Target: DUF2293 domain-containing protein, from unclassified Gemmatimonadota.

Target sequence: MSAALGFRVKSGWAAAVLLTGPKTAPRVVDSRIVELSDAKVPHSRQPYHAGMGTAQTNRHIVDRLVRGIERFSRLSLAALVAEHRAEHQLRAAGVVVSSLIDPATIASPHMRAHASEGRLFRAVTASGLERCGLAAAVVLERDVYDRLARKLRRAPATVKAQVAALGDGVGRWRAEQKVAAAAAWLVLSGG

Starting binder: DREEIEREVRELQDEAARQIDAGNPAAARLAAERYARLAEDPVDDDDIIERGFDLLQRLQELQ

Co-folded model of the target and the binder:
């Protein structure tokens, strides 16, 4: 049976939802948090920060943390995909992010550090999935429901309610899980 | 204090969003400059930060 993954990427982690068909009425097979950085490594969720409110200026420290994140996220995503491929045919995943802002356009070093982390974790998520042979489709959070509504030929309010209802019986079902599910549904529907 | 700063930042982000939707990008940029200045103190609310970048991207798209 066809299935699709959806992710909502945050700094150092992602909400990951697996949906299976039919595409008119999918159901949640799995919903979990995927770690994209090694919790045992200090500062691994914020490699561009030296502390709260402070950008890291030591390029050697940043490069080391980023290389570790690239390796850790690759292994974490490979394990997730391998687990689900035991029972499901996976070809694509939706990857939801809050923005695609270029950090170079941000003057504040502290805010630029945040934007750099957003870019990094989006990139390692998409790359990790593509290394597993999945087509990774990046979608802005502000767009995901409208795109899904157009694909399903349903009203956006109806789609939002349907995505919320997918979480019946699933433990944590908050904004991150909902948009991850919406992206999985979009991919499941050819999206 | 931090909670008051974060509330004021959210109010200015709401104003920027309203001005974008109304087709007033100059007014939106003014609101964005004000909240960005307030947020230069450590703001640890992930939703504020993400929304700020989304709004900035929308403003860049209007240029």
């Amino acid at each position: 049976m066809s299935a699709a993954l959806g992710f909502r990427v945050k700094s150092g982690w992602a909400a990951a939802v697996l949906l299976t068909g039919p595409k008119t009425a999918p159901r949640v097979v799995d919903s979990r948090i995927v770690e994209l950085s090694d919790a045992k490594v200090p500062h691994s969720r914020q490699p561009y920060h030296a502390g709260m409110g402070t950008a890291q200026t030591n390029r050697h420290i940043v490069d080391r943390l980023v290389r570790g994140i690239e390796r850790f996220s690759r292994l974490s995503l490979a394990a997730l995909v391998a687990e689900h491929r035991a029972e499901h045919q996976l070809r694509a995943a939706g990857v939801v992010v809050s923005s695609l802002i270029d950090p170079a356009t941000i003057a504040s070093p502290h805010m630029r550090a945040h934007a750099s982390e957003g870019r990094l974790f989006r990139a390692v998520t998409a790359s990790g999935l593509e290394r597993c042979g999945l087509a990774a489709a990046v979608v802005l959070e502000r767009d995901v429901y409208d795109r899904l509504a157009r694909k399903l030929r349903r009203a956006p309010a109806t789609v939002k309610a349907q995505v919320a209802a997918l979480g019946d019986g699933v433990g944590r079902w908050r904004a991150e899980q909902k948009v991850a599910a919406a992206a999985a549904w979009l991919v499941l529907s050819g999206g | 204090d931090r909670e008051e700063i974060e509330r004021e930042v959210r109010e200015l982000q709401d104003e920027a969003a309203r001005q974008i939707d109304a087709g007033n990008p100059a007014a939106a940029r003014l609101a964005a400059e004000r909240y960005a200045r307030l947020a230069e103190d450590p703001v640890d609310d992930d939703d504020i930060i993400e929304r700020g970048f989304d709004l900035l991207q929308r403003l860049q798209e209007l240029q």

All structures and binding effects here are computed estimates that only experiments could confirm.

## Candidate 1

Q: The starting binder is the first template, the design to beat. Its loop residue P42 makes no lasting contact with the target. What's the verdict on P42→R?

A: Favourable: predicted binding improves, and R42 is carried forward in the new template. Arginine makes no lasting contact either, so contacts don't explain the gain. Removing proline's rigid ring may let the loop settle differently.

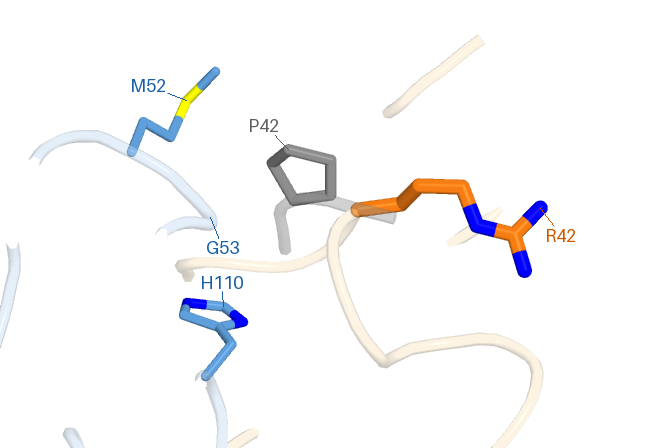
P42→R near target M52, G53 and H110, with the old side chain gray, the new one orange and target residues blue. In every panel, a dashed line is a polar contact in that particular model; the discussion ignores those that don't recur across predictions.

## Candidate 2

Q: In the binder's third helix, I49 rests against target M111 and H114, while D54 and E61 form salt bridges with target R142. Is the I49→V, D54→E, E61→N variant worth pursuing?

A: No, it is predicted to bind far worse. The pose shifts, and binder D46 and E50 lose salt bridges to target K10 and R8, respectively. E54 still pairs with R142, but N61 lets go and the smaller V49 loses M111. The damage can't be assigned to one mutation.

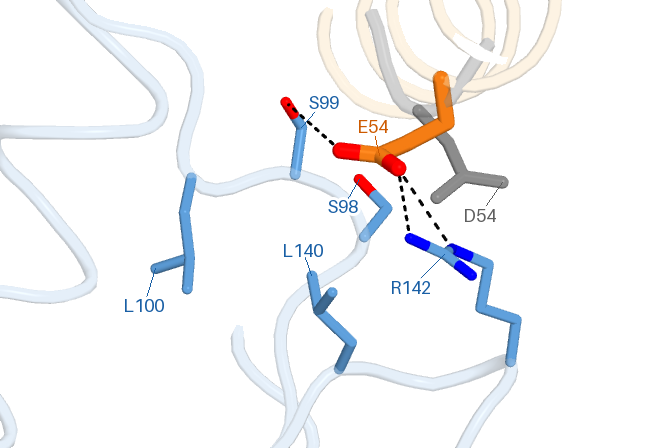
D54→E with target S98, S99, L100 and R142.

## Candidate 3

Q: Binder D54 pairs with target R142. How would you characterise the impact of D54→R alone on the bound state?

A: The modelled bound state is greatly destabilised. R54 lies against target S98, close to the positive R8, and the salt bridge is gone. Trading attraction for repulsion in this basic patch is the likely cause.

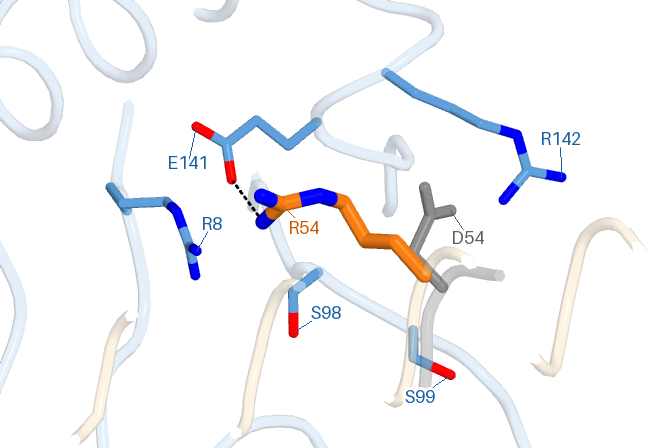
D54→R with target R8, S98, E141 and R142.

## Candidate 4

Q: Binder I49 sits against target M111 and H114. True or false: I49→M strengthens binding.

A: False; predicted binding is essentially unchanged, so the template keeps isoleucine. Methionine meets the same residues, suggesting that either hydrophobic side chain serves here. A new hydrogen bond from binder D44 to the target's G53 backbone brings no evident benefit.

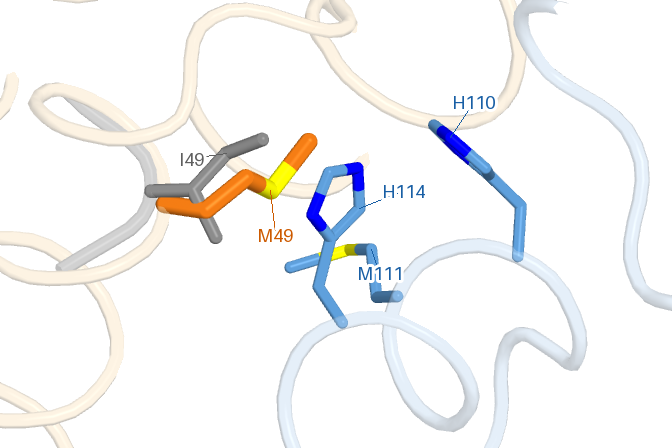
I49→M with target H110, M111 and H114.

## Candidate 5

Q: Q57, in the binder's third helix, leans on target L100 and hydrogen-bonds to its backbone. Does Q57→N give better affinity than the template has?

A: No, predicted affinity is far poorer. The complex can't be placed reliably, so the new contacts are uncertain. The shorter asparagine may fail to reach L100's backbone, with nothing in this variant to compensate.

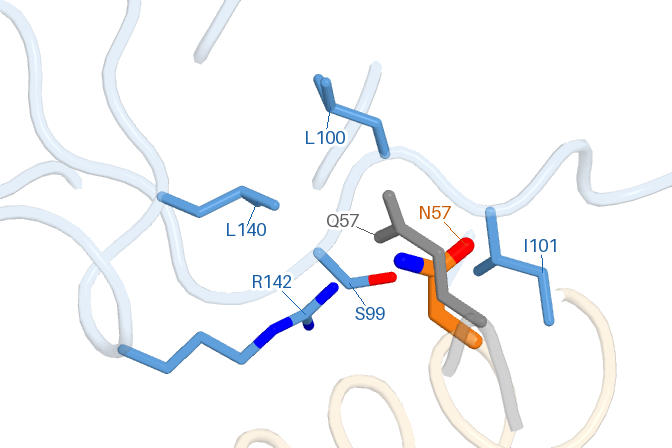
Q57→N with target S99, L100, I101 and R142.

## Candidate 6

Q: Binder loop residue D41 grazes target G53 and H110. I49 contacts target M111 and H114, and F53 nestles among target I101, I106, M111, H114 and A115. What's the verdict on D41→G, I49→M and F53→L together?

A: Favourable: computed binding improves, and all three mutations enter the template. G41 forms a backbone-to-backbone hydrogen bond with target G53, M49 also reaches H110, and L53 keeps phenylalanine's partners except I106. Binder V43's backbone now bonds to target H110, and D44 to target H49 and G53. Glycine's flexibility may help the loop fit, though this candidate can't separate the contributions.

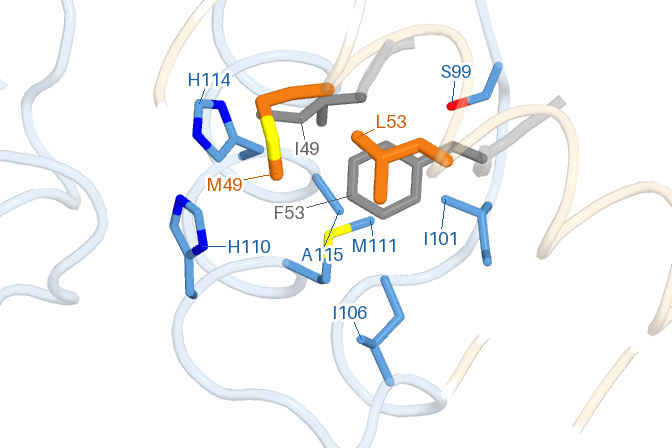
F53→L and I49→M with target I101, H110, M111, H114 and A115.

## Candidate 7

Q: R2, in the binder's first helix, brushes target M52, and A36, in its second, brushes target S108 and M111. M49 lies across target H110, M111 and H114. Is R2→Q with A36→E and M49→I worth pursuing?

A: No, it is expected to bind worse. Q2 and E36 find no steady partner, and I49 retains only H114. The binder loop also loses hydrogen bonds at G41, V43 and D44. Thinner packing and a loosened loop may both contribute.

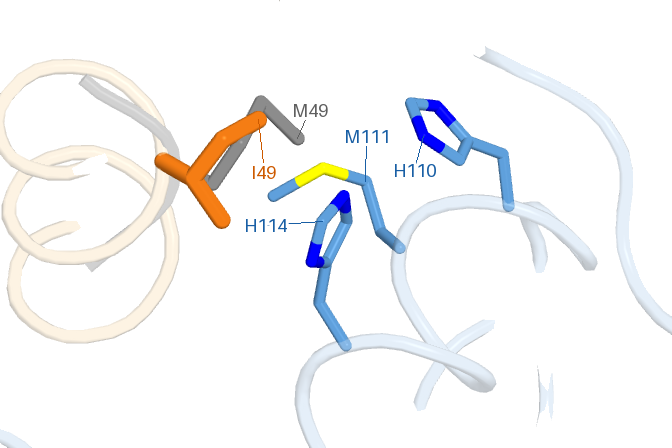
M49→I with target H110, M111 and H114.

## Candidate 8

Q: Binder loop residue D45 has no regular partner, M49 spans target H110, M111 and H114, and D54 pairs with target R142. How do D45→I, M49→I and D54→S affect the bound state?

A: It is predicted to be destabilised. I45 gains nothing, I49 meets only H114, and the uncharged S54 merely skims R142. Loop hydrogen bonds are lost again. The missing salt bridge is a plausible cost, but it isn't isolated here.

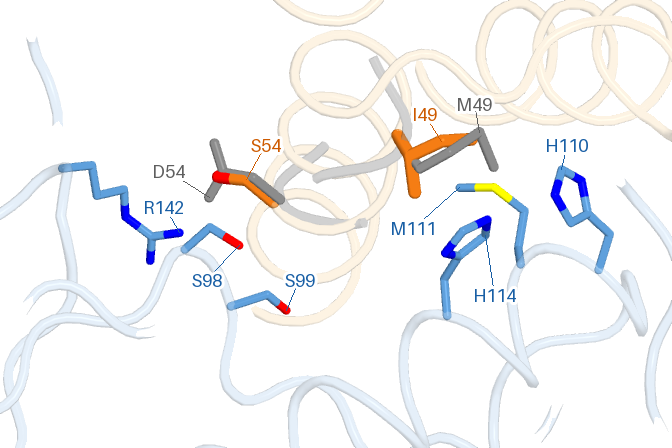
M49→I and D54→S with target H110, M111, H114 and R142.

## Candidate 9

Q: Binder D44 hydrogen-bonds to target H49, H110, H114 and the G53 backbone. Q57 bonds to target L100, and R58, on the same helix, lies against the like-charged target R142. True or false: combining D44→M, Q57→N and R58→H strengthens binding.

A: False; modelled binding is about the same, and the template stays. M44 only grazes H110, N57 rests on target S99 and I101, and H58 stays beside R142. Reduced repulsion at position 58 and new contacts from binder Y35, A39 and E40 may offset the lost bonds. The effect of Q57→N evidently depends on its surroundings.

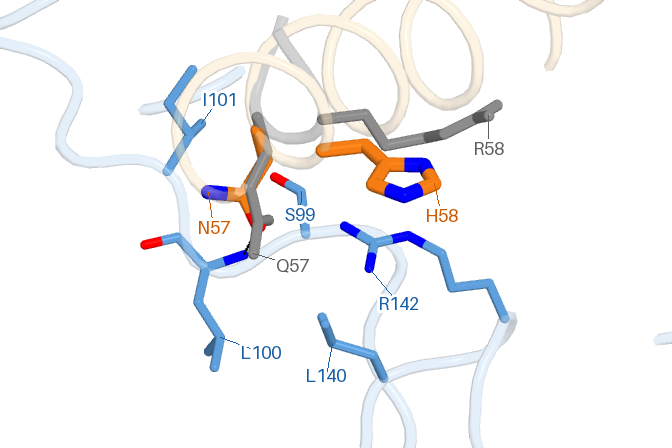
Q57→N and R58→H with target S99, L100, I101 and R142.

## Candidate 10

Q: Along the binder's third helix, D46 pairs with target K10, Q60 touches target I101 and bonds to T105, and E61 pairs with target R142. Do D46→E, Q60→F and E61→P give better affinity than the template has?

A: No, computed affinity is poorer. E46 bonds to the target's S11 backbone but loses its salt bridge, while F60 and P61 have no stable contacts. The lost polar pairings probably matter, and proline may also fray the helix end.

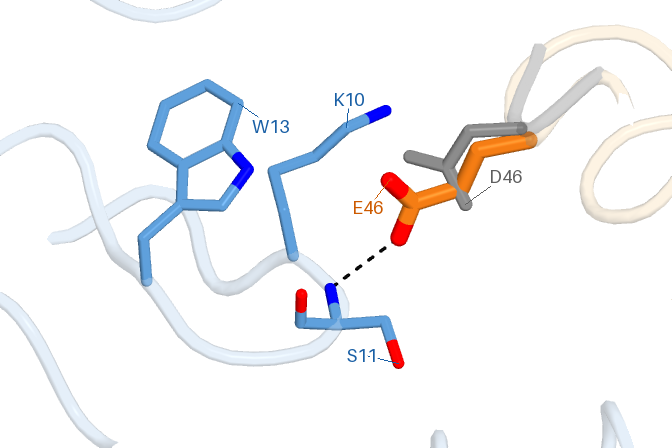
D46→E with target K10, S11 and W13.

## Candidate 11

Q: A39, in the binder's second helix, is in faint contact with target H110. What's the verdict on A39→F?

A: Unfavourable, with weaker predicted binding. F39 and binder L56 gain contact with target M111, but binder V43 loses its bond to target H110, and D44 its bonds to target H49 and G53. The bulky ring may dislodge the neighbouring loop.

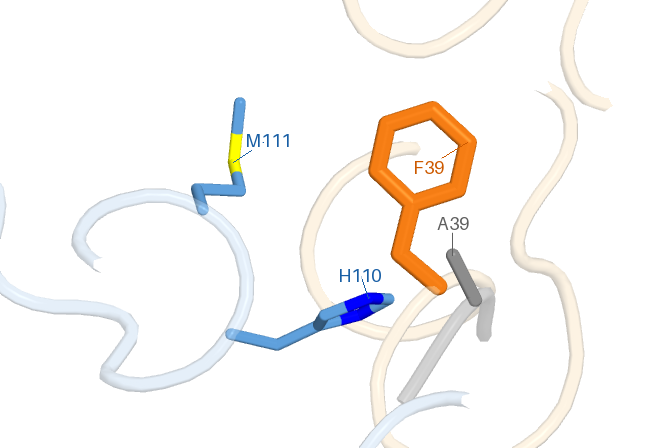
A39→F with target H110 and M111.

## Candidate 12

Q: In the binder loop, E40 skims target G53 and H110, and G41 bonds to the G53 backbone. Binder M49 covers target H110, M111 and H114. Is the E40→R, G41→S, M49→I variant worth pursuing?

A: No, it binds far worse in the prediction. R40 finds no partner, S41 lacks glycine's backbone bond, and I49 keeps only H114. V43 and D44 lose hydrogen bonds too. The loop may fit poorly without glycine, although all three mutations remain suspects.

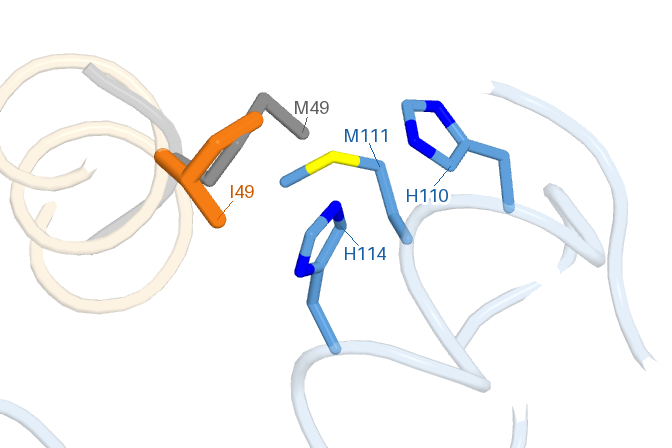
M49→I with target H110, M111 and H114.

## Candidate 13

Q: Binder D44 bonds to target H49, H110, H114 and G53. In the binder's third helix, E50 forms salt bridges with target R8 and K10, and G52 just reaches target M111. How would you characterise the impact of D44→N, E50→S and G52→L?

A: The computed bound state is strongly destabilised. N44 keeps H110 and G53 but loses H49 and H114, while S50 bonds to target S98 in place of the salt bridges. L52 meets M111 as binder L53 loses it. Removing the charge at position 50 and crowding the helix face may both be costly.

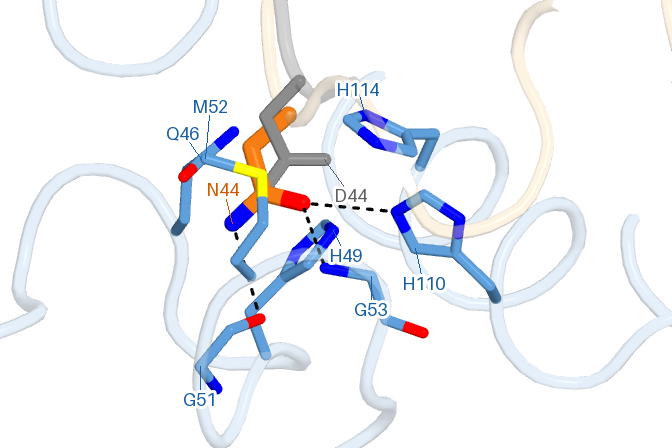
D44→N with target Q46, H49, G53, H110 and H114.

## Candidate 14

Q: Binder A36 brushes target S108 and M111, M49 contacts target H110, M111 and H114, and Q57 bonds to target L100's backbone. True or false: A36→S, M49→I and Q57→E together strengthen binding.

A: False; predicted binding gets weaker. E57 keeps the L100 bond and adds a hydrogen bond to target S99 and a salt bridge to R142. However, S36 has no steady contact, I49 holds only H114, and V43 and D44 lose bonds. Those losses may outweigh any benefit from glutamate.

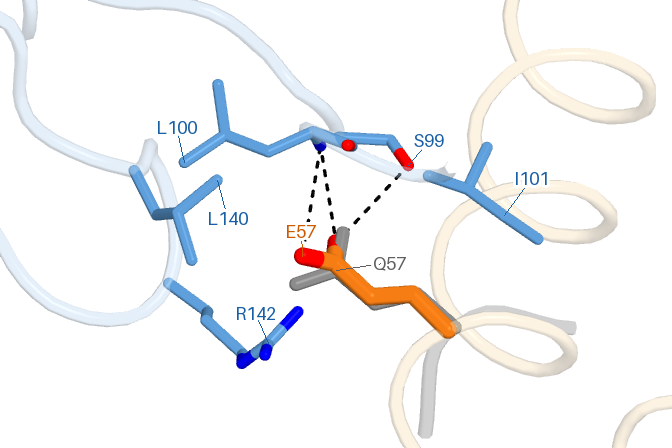
Q57→E with target S99, L100, I101 and R142.

## Candidate 15

Q: Binder G52 makes only glancing contact with target M111. Does G52→M give better affinity than the template has?

A: No, the expected affinity is poorer. The new methionine settles against M111, but hydrogen bonds from binder G41, V43 and D44 disappear. As may be true of leucine here, the added bulk seems to disturb how the binder sits.

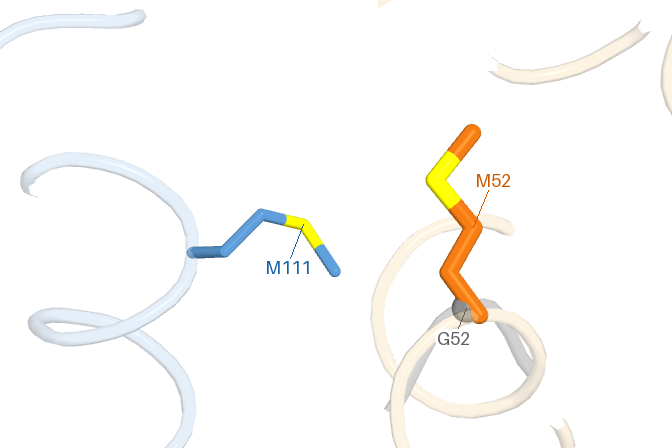
G52→M with target M111.

## Candidate 16

Q: Binder G41 shares a backbone hydrogen bond with target G53. What's the verdict on G41→D, which restores the starting residue?

A: Unfavourable: modelled binding weakens. D41 only grazes G53, and the bonds from binder V43 to target H110 and from binder D44 to target H49 vanish. This single mutation shows that glycine contributes to the template's predicted binding, probably by allowing a closer loop fit.

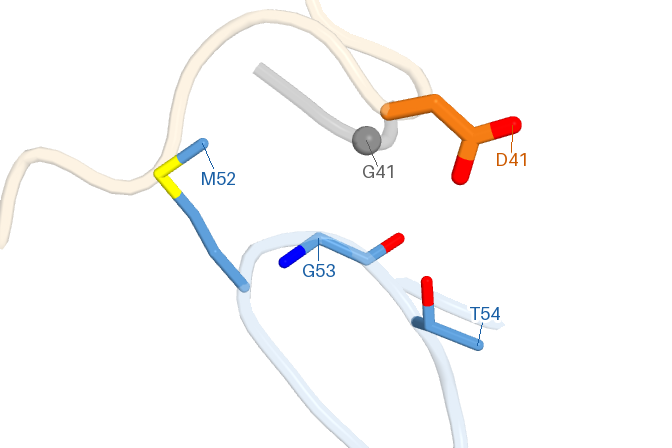
G41→D with target M52, G53 and T54.

## Candidate 17

Q: Binder loop residue R42 lightly touches target M52 in the current template. Is R42→H worth pursuing?

A: No, it is predicted to bind far worse. H42 has no steady contact. Binder V43 now lies against target M52, G53 and H110, while hydrogen bonds at G41, V43 and D44 are lost. Arginine's own slight contact can't explain so large a drop, which suggests an effect on loop shape.

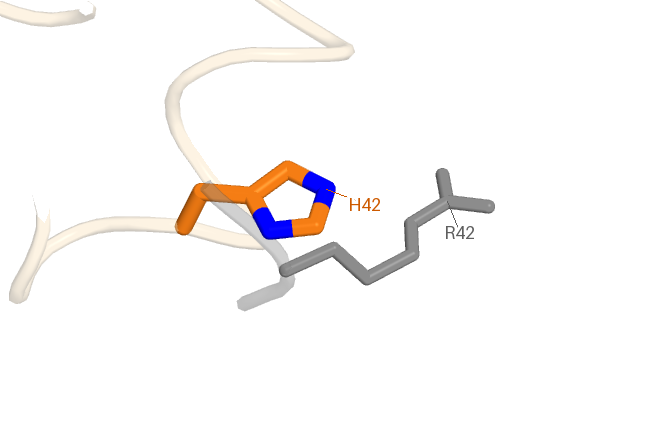
R42→H with the old binder laid onto the new pose and no target residue close enough to draw.

## Candidate 18

Q: Binder L53 sits among target I101, M111, H114 and A115. What impact does L53→W have on the bound state?

A: The prediction is a greatly destabilised bound state. W53 reaches target S99 and G118 but gives up I101 and M111, and binder D44 loses its bonds to target H49 and G53. Tryptophan is probably too large for a site that accepts leucine or phenylalanine.

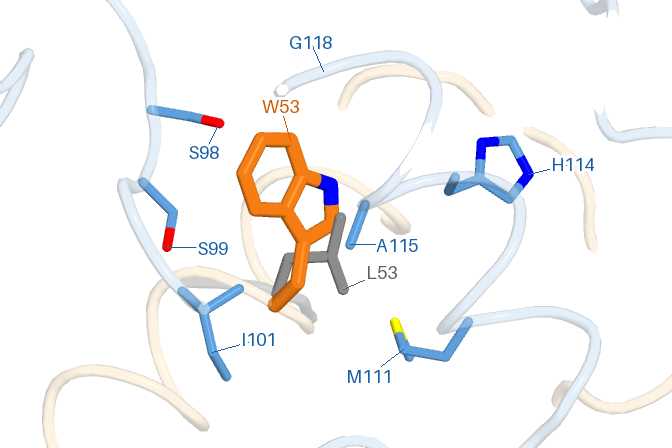
L53→W with target S99, I101, M111, H114, A115 and G118.

## The best design and what the target favors

Candidate 6 is the best overall, carrying D41→G, P42→R, I49→M and F53→L. It is predicted to bind far better than the starting binder, with a confidently modelled interface.

Final binder: DREEIEREVRELQDEAARQIDAGNPAAARLAAERYARLAEGRVDDDDIMERGLDLLQRLQELQ

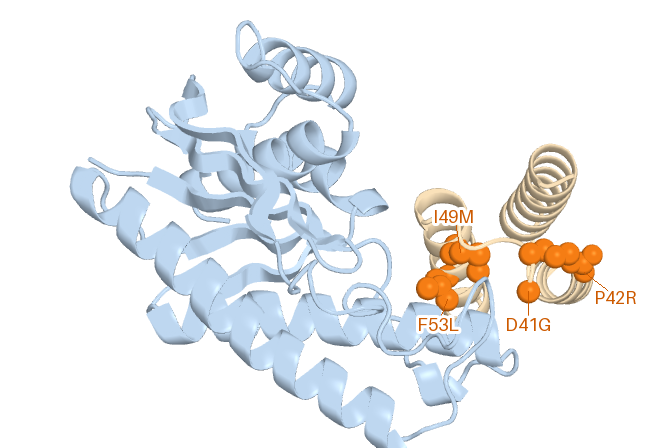
The final complex, with the target pale blue, the binder pale orange and side chains that differ from the start as orange spheres.

The predictions favor a helix with medium-sized hydrophobic side chains facing the target's I101, I106, M111, H114 and A115. Binder M49, L53 and L56 fill this role, though methionine at 49 brings no gain by itself on the earlier template.

Around that core, they favor acidic side chains: binder D46, D47 and E50 toward target K10, with E50 also reaching R8, and D54 and E61 toward target R142. Only position 54 is tested alone among these. Binder Q57 and Q60 add hydrogen bonds to the target's L100 backbone and T105.

In the binder loop, the predictions favor glycine at 41 and arginine at 42, apparently helping G41, V43 and D44 bond to target G53, H110 and H49, although D44 can be replaced alongside other mutations without a net loss. They argue against arginine at 54, histidine at 42, shortening Q57 on its own, and added bulk at 39, 52 or 53, where new contacts come at the expense of existing ones.